# Editing a nanobody against an Alteromonadales orphan protein

Our target is an orphan protein from Alteromonadales, or possibly one domain of it: MCVLSIIQSEVVDDTNIELLQDKLNHYLCYILDGQLEKEEPHKYALPKRIELIIGHTQTDTLTNFLEQLVPILSSENISFVLKTE

We start from this nanobody: QVQLVESGGGLVQAGGSLRLSCAASGRTSLINVMGWYRQAPGKQRELVAAINSDGRTAYGDFVKGRFTISRGNAKNTVYLQMNSLSVEDTAVYYCAASYIQLHEKLRVSESQYYYWGQGTQVTVSS

Co-folded model of the target and the binder:
Amino acid sequence: MCVLSIIQSEVVDDTNIELLQDKLNHYLCYILDGQLEKEEPHKYALPKRIELIIGHTQTDTLTNFLEQLVPILSSENISFVLKTE
Amino acid sequence: QVQLVESGGGLVQAGGSLRLSCAASGRTSLINVMGWYRQAPGKQRELVAAINSDGRTAYGDFVKGRFTISRGNAKNTVYLQMNSLSVEDTAVYYCAASYIQLHEKLRVSESQYYYWGQGTQVTVSS
Repeated sequence: MCVLSIIQSEVVDDTNIELLQDKLNHYLCYILDGQLEKEEPHKYALPKRIELIIGHTQTDTLTNFLEQLVPILSSENISFVLKTE
Repeated sequence: QVQLVESGGGLVQAGGSLRLSCAASGRTSLINVMGWYRQAPGKQRELVAAINSDGRTAYGDFVKGRFTISRGNAKNTVYLQMNSLSVEDTAVYYCAASYIQLHEKLRVSESQYYYWGQGTQVTVSS
């Protein structure tokens, strides 16, 4: 399993969701645009998963964002896991 | 990878209209948002219009209803219909795209767009 982790220490709400979106887009470019294959070819051959790690209560903003996100990632065979710490 | 190809730029008289097209190719299944930015000489690049996969749109303040962004029924194509053009609209127009823009309002920050076309020149003569 090739795992790409995002750690979000602050509550995710309307004021900072753009930062999470930026991190996701960066990972998608890394996975899909040849950089992962070039840098980590053995990981590129594995199934990919993005993990979001939060230390706070899941807000309605985050919940709605994730409901839209997961089907999009699944269309490229990228799994998603939300973890609370 | 995603490639963006613009077309439809050119010379037009003030008050005239022009339609720009942008076609995305390659790994386009994840493209969620496409849009147009422009840059005039000596100025910063600025948002013209953006549209996401569910049809939500955003426009730069200077557009004032003169331009309309739309998606074609062809594979990941967007159009920019530009009406009532003035000399101030003279610029290079760039197509831009990104994988994810899912928040309630389209975010118009240039840093959210990871794919860019080569640009097409629009020149409005007085």

The site is mostly helical. The target offers a hydrophobic patch that includes Leu28, Leu32, Phe65, Leu69 and Ile72, along with polar Gln21 and Asn25 and acidic Asp14, Glu18, Asp22, Asp33 and Glu76. The nanobody covers most of this with its CDR3 loop, while CDR1 reaches toward the target's Glu76. Residues are numbered sequentially along each chain, not by an antibody scheme.

Every structure and binding effect here is computed, and none is measured. Each trial edits the best design so far, the incumbent, and is judged against it.

## CDR3 and the hydrophobic patch

Trial 1 puts leucine in place of the binder's Ile100, and predicted affinity rises. Both residues lie against the target's Gln21, Asn25, Leu28 and Leu69, with a backbone hydrogen bond to Asn25. Leucine gives up Phe65 and reaches Leu24 and Ile72. It branches farther from the backbone, a shape that may fit this patch better. We carry it forward.

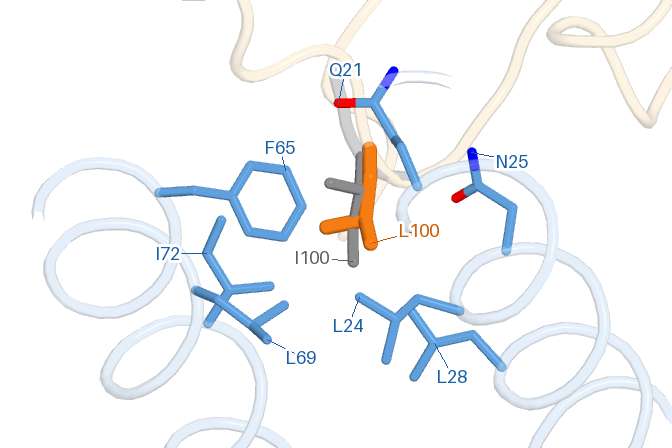
Leucine (orange) in place of Ile100 (gray), with the target's Gln21, Leu24, Asn25, Leu28, Phe65, Leu69 and Ile72 in blue. In every panel, a dashed line is a polar contact in that particular model; some don't hold up in repeat predictions, and the text doesn't count them.

In trial 2, asparagine in place of the binder's Ser98 leaves predicted affinity about level. Serine's hydrogen bond to target Asn25 becomes a packing contact with the same residue, apparently an even trade in this design. The incumbent stays.

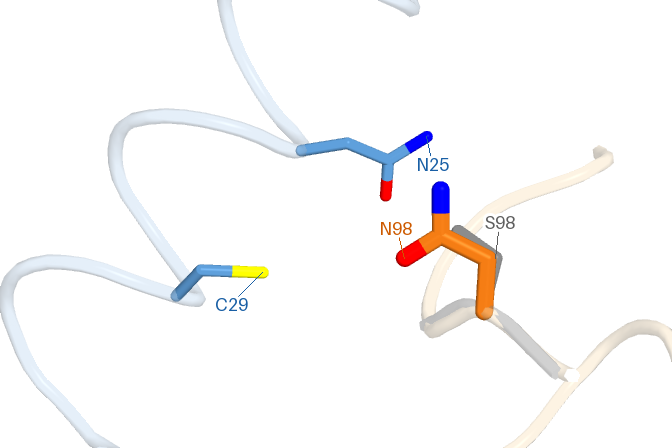
Asparagine in place of Ser98, beside the target's Asn25 and Cys29.

Trial 3 tries isoleucine in place of the binder's Val108, and the modelled interface is essentially unchanged in quality. Neither side chain holds a steady contact with the target. Elsewhere, binder Gln112 gains packing against target Asp22, while binder Tyr115 leaves target Cys29. We keep valine.

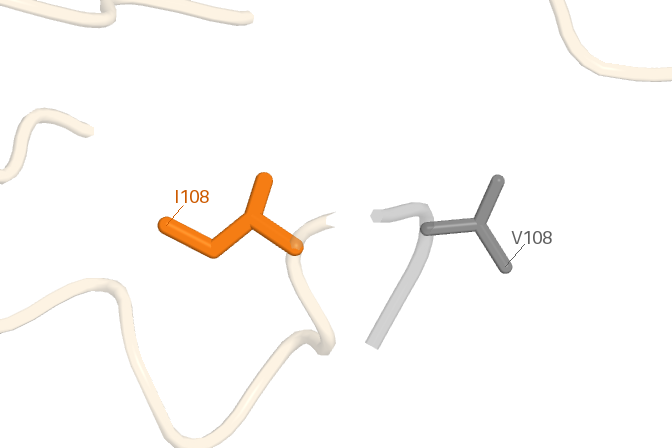
Isoleucine in place of Val108, with the old binder laid onto the new pose and no target residue near enough to draw.

With histidine in place of the binder's Leu100, trial 4 is a far poorer predicted binder. The model cannot place this nanobody reliably, so we have no new contacts to inspect. A polar, flat ring probably suits the target's Leu24, Leu28, Leu69 and Ile72 less well than either aliphatic side chain does. Leucine stays.

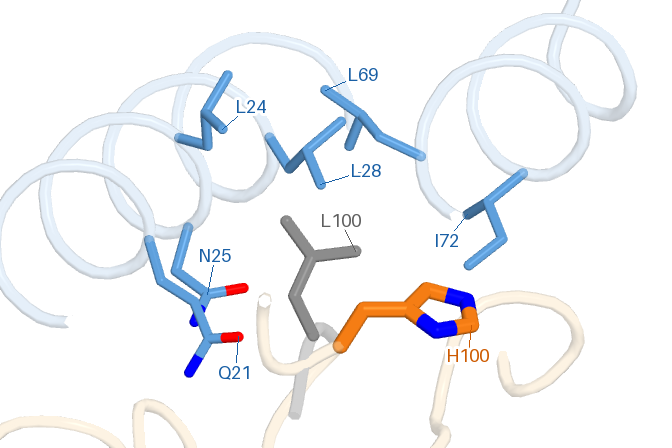
Histidine in place of Leu100, laid onto the earlier pose among the target's Gln21, Leu24, Asn25, Leu28, Leu69 and Ile72.

## CDR1 and the target's Glu76

Trial 5 combines three binder edits: tyrosine in place of Ser29, lysine in place of Leu30 and, in CDR3, leucine in place of Gln112. Predicted affinity falls sharply, and no dependable arrangement of the complex emerges.

In the incumbent, Ser29 grazes target Glu76, Leu30 rests on target Ile72 and Glu76, and Gln112 hydrogen-bonds to target Gln21 and the Glu18 backbone. Added bulk, a charge beside a hydrophobic surface or lost hydrogen bonds could each matter, but we cannot separate them. None of the edits is kept.

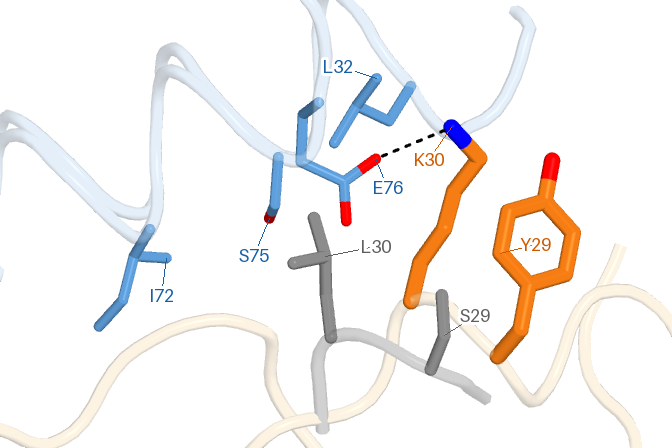
Lysine in place of Leu30 and tyrosine in place of Ser29, near the target's Leu32, Ile72, Ser75 and Glu76.

In trial 6, histidine in place of the binder's Arg27 is predicted to destabilize the complex. Both residues touch target Leu32, but arginine's salt bridge to target Glu76 gives way to packing and a hydrogen bond. Histidine is shorter and usually neutral, so the missing charge pair is a likely cause. We keep arginine.

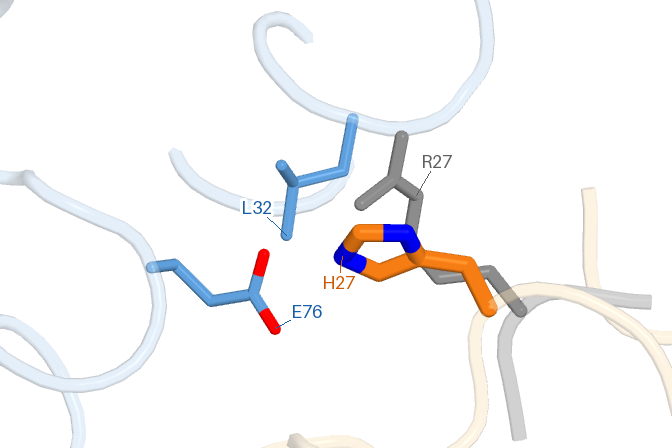
Histidine in place of Arg27, with the target's Leu32 and Glu76.

Trial 7 puts isoleucine in place of the binder's Leu30, and the modelled interface improves. The side chain stays against target Glu76 and shifts from Ile72 to Leu32. Binder Gln112 also gains packing against target Asp22.

There are losses too: binder Ser98 drops its hydrogen bond to target Asn25, and binder Tyr99 lets go of target Leu32 and Asp33. Isoleucine's shape may fit better, though the contacts do not clearly explain the gain. This becomes the incumbent.

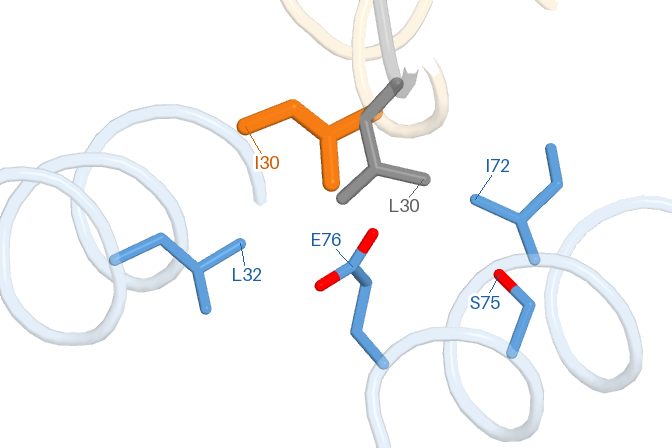
Isoleucine in place of Leu30, with the target's Leu32, Ile72, Ser75 and Glu76.

## CDR3 along the target's acidic residues

Trial 8 gives the binder aspartate in place of Glu104, leucine in place of Lys105 and arginine in place of Tyr114. The modelled interaction gets weaker.

Glu104 sits near the like charge of target Asp14, and Lys105 just brushes target Glu18; neither replacement makes a steady contact. Tyr114 lies across the target's Asn25, His26 and Cys29, hydrogen-bonding to His26. Arginine loses that bond and Cys29, and forms a salt bridge with target Asp22 while binder Arg107 loses its own. Removing the ring may contribute, but this trial does not isolate it. The incumbent stands.

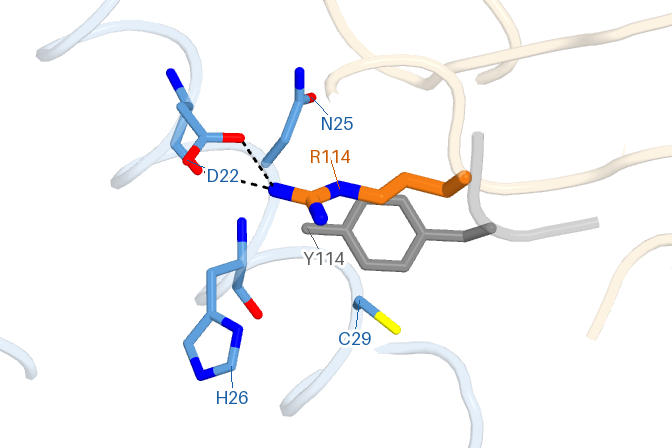
Arginine in place of Tyr114, with the target's Asp22, Asn25, His26 and Cys29.

Trial 9 again uses leucine in place of Lys105 and arginine in place of Tyr114, now with leucine in place of Val33 in the binder's CDR1. Predicted affinity falls. Neither new leucine engages the target steadily, and Arg114 touches only target Cys29, leaving Asn25 and His26. Suspicion falls on the edits shared with trial 8, though we cannot yet tell them apart. Nothing is carried forward.

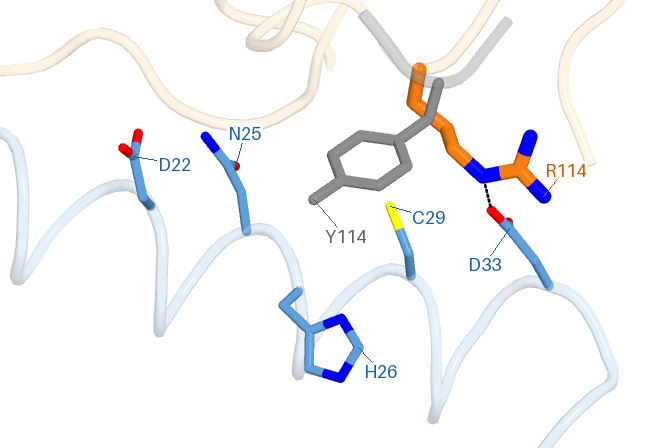
Arginine in place of Tyr114, with the target's Asp22, Asn25, His26, Cys29 and Asp33.

Trial 10 brings serine in place of Asp54 in CDR2, with aspartate in place of Glu104 and serine in place of Leu106 in CDR3. The result is a better predicted binder.

Where Leu106 has no lasting contact, Ser106 meets target Glu18 and hydrogen-bonds to Gln21, a plausible fit of a small hydroxyl to polar neighbors. The shorter Asp104 no longer sits close to target Asp14, which may ease repulsion, and binder His103 gains a hydrogen bond to Asp14. Position 54 has no steady contact either way. The credit belongs to the set, and all three edits enter the incumbent.

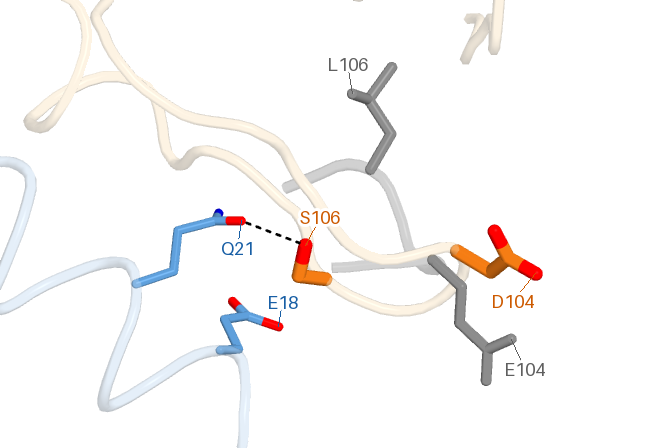
Serine in place of Leu106 and aspartate in place of Glu104, with the target's Glu18 and Gln21 and the old binder laid onto the new pose.

Trial 11 tests arginine in place of the binder's Tyr114 alone, and the modelled interface deteriorates greatly. Arginine keeps target Cys29 and forms a salt bridge with Asp33, but leaves Asn25. Binder Arg107 also loses its backbone hydrogen bonds to target Glu18 and Gln21. Across the arginine variants, the likely lesson is that a flat ring suits this surface better than a flexible cation, even one that finds an acid. Tyrosine stays.

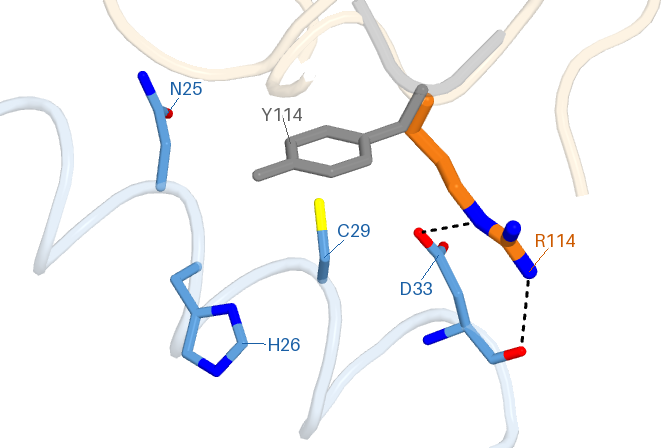
Arginine in place of Tyr114, with the target's Asn25, His26, Cys29 and Asp33.

## The base of CDR3

In trial 12 the binder takes alanine in place of Ser98, phenylalanine in place of Tyr99 and proline in place of Ser106. Together they are predicted to destabilize the complex severely, and its geometry becomes uncertain.

In the incumbent, Ser98 only skims target Asn25, Tyr99 covers target Leu28, Cys29 and Leu32, and Ser106 hydrogen-bonds to target Gln21. Each edit removes a hydroxyl, and proline also restricts the backbone, so a disturbed loop is plausible. We cannot blame any single edit, and we keep none.

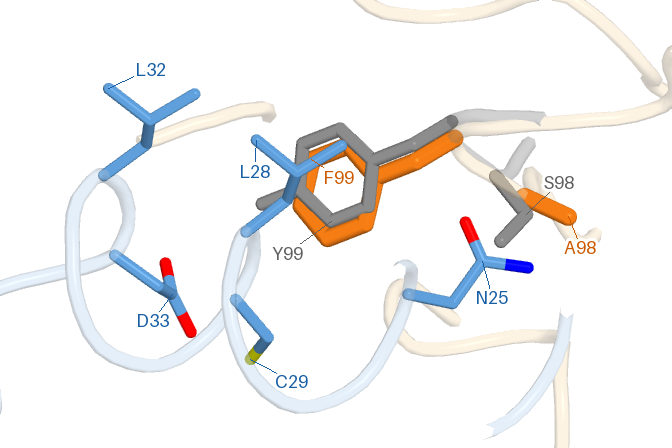
Phenylalanine in place of Tyr99 and alanine in place of Ser98, with the target's Asn25, Leu28, Cys29, Leu32 and Asp33.

Trial 13 returns to asparagine in place of the binder's Ser98, and predicted affinity falls steeply. Either residue makes only glancing contact with target Asn25, which explains little. Farther along the loop, binder Ser106 loses target Glu18 and Gln21, and binder Arg107 loses its backbone hydrogen bond to Glu18. Perhaps the loop now has less room to accommodate the larger residue. An edit that is neutral in trial 2 is costly in this background, so serine stays.

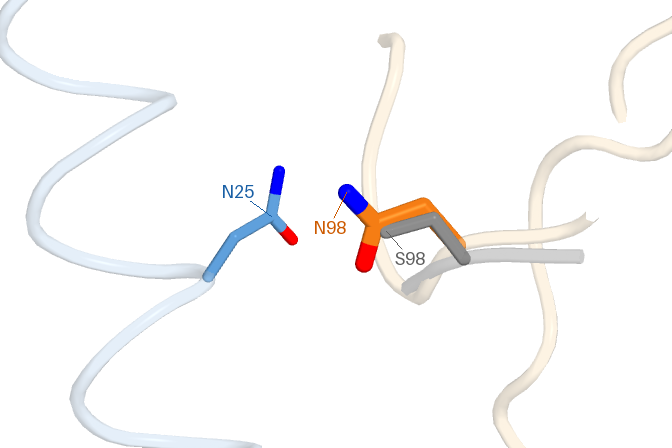
Asparagine in place of Ser98, beside the target's Asn25.

With phenylalanine in place of the binder's Tyr115, trial 14 shows about the same modelled interaction. The ring still rests against target Asp33, though the hydrogen bond is gone. That bond seems to add little, perhaps because water can satisfy the aspartate instead. The incumbent keeps tyrosine.

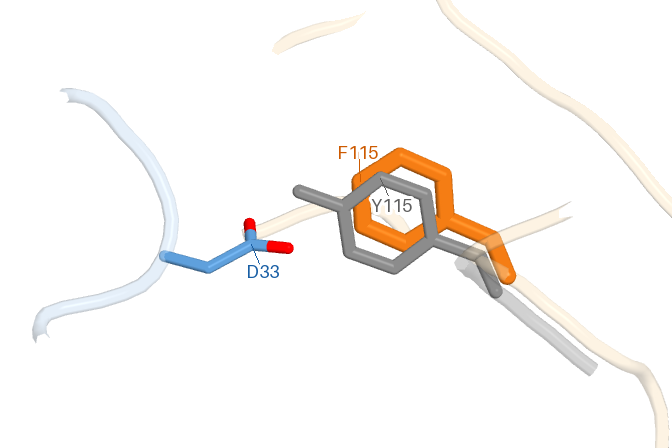
Phenylalanine in place of Tyr115, beside the target's Asp33.

## Both loops on the hydrophobic patch

Trial 15 puts glycine in place of the binder's Leu102, and the modelled interaction gets much weaker, with no trustworthy placement on the target. Leu102 nestles against the target's Phe65, Gln68, Leu69 and Ile72, while its backbone hydrogen-bonds to Gln21 and Gln68. Glycine removes the hydrophobic side chain and probably loosens the backbone that makes those bonds. We keep leucine.

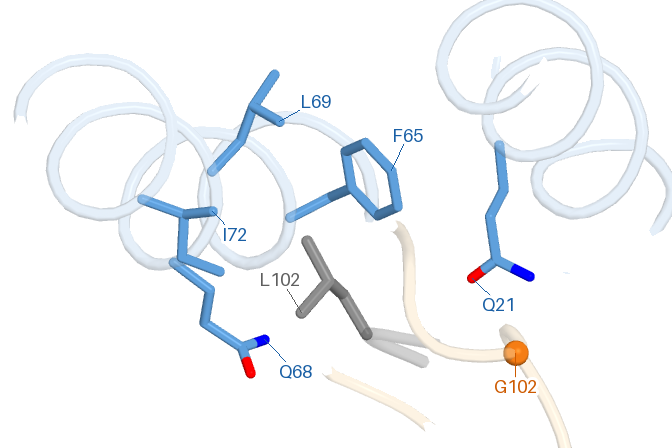
Glycine in place of Leu102, laid onto the earlier pose with the target's Gln21, Phe65, Gln68, Leu69 and Ile72.

Trial 16 gives the nanobody leucine in place of Ile30, glycine in place of Tyr99 and glutamine in place of Arg107. It is a far poorer predicted binder.

Leu30 keeps target Leu32 but trades Ile72 and Glu76 for Leu28. Gly99 merely grazes target Asn25, giving up the ring's contacts with Leu28, Cys29 and Leu32. Gln107 loses the salt bridge to target Glu18 and the backbone hydrogen bonds to Glu18 and Gln21. Even the binder's unedited Leu100 leaves target Leu24, Asn25 and Leu69, suggesting a wider shift that we cannot assign to one edit. The incumbent stays.

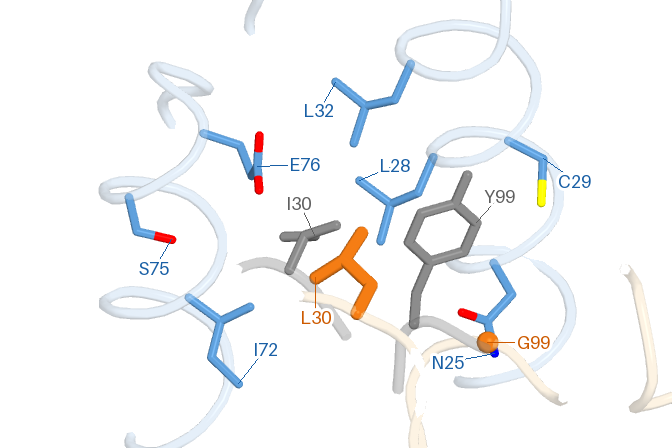
Leucine in place of Ile30 and glycine in place of Tyr99, with the target's Asn25, Leu28, Cys29, Leu32, Ile72, Ser75 and Glu76.

## The whole interface

The best design overall comes from trial 10: QVQLVESGGGLVQAGGSLRLSCAASGRTSIINVMGWYRQAPGKQRELVAAINSSGRTAYGDFVKGRFTISRGNAKNTVYLQMNSLSVEDTAVYYCAASYLQLHDKSRVSESQYYYWGQGTQVTVSS

It differs from the start by Ile30, Ser54, Leu100, Asp104 and Ser106. It is a far better predicted binder, although confidence in its modelled interface is only moderate.

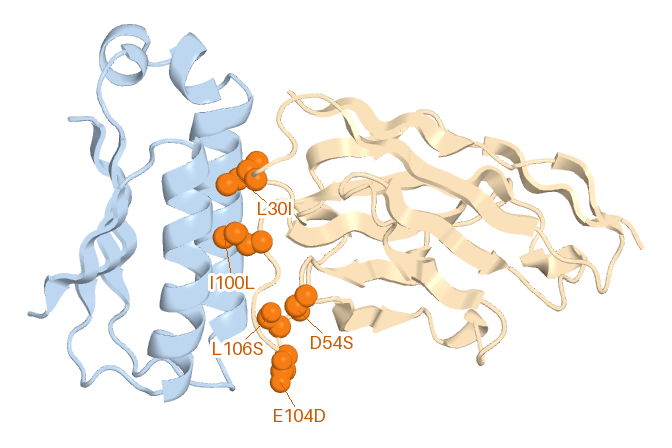
The final complex, with the target pale blue, the binder pale orange and the side chains that differ from the start as orange spheres.

So what does this target want? The predictions favor leucines at binder positions 100 and 102 on the hydrophobic patch, with isoleucine at 30 and probably an aromatic ring at 99. They favor tyrosine at 114 over the target's Asn25 and Cys29, and arginine at 27 facing its Glu76. Position 115 accepts tyrosine or phenylalanine. Near the target's Asp14, Glu18 and Gln21, they lean toward binder Asp104, Ser106 and Arg107, though that evidence comes only from combined edits.

The predictions argue against histidine at binder position 27 or 100, glycine at 102, arginine at 114 and, in the final loop, asparagine at 98. Even on this acidic surface, they favor keeping well-fitted packing over trading it for a new salt bridge.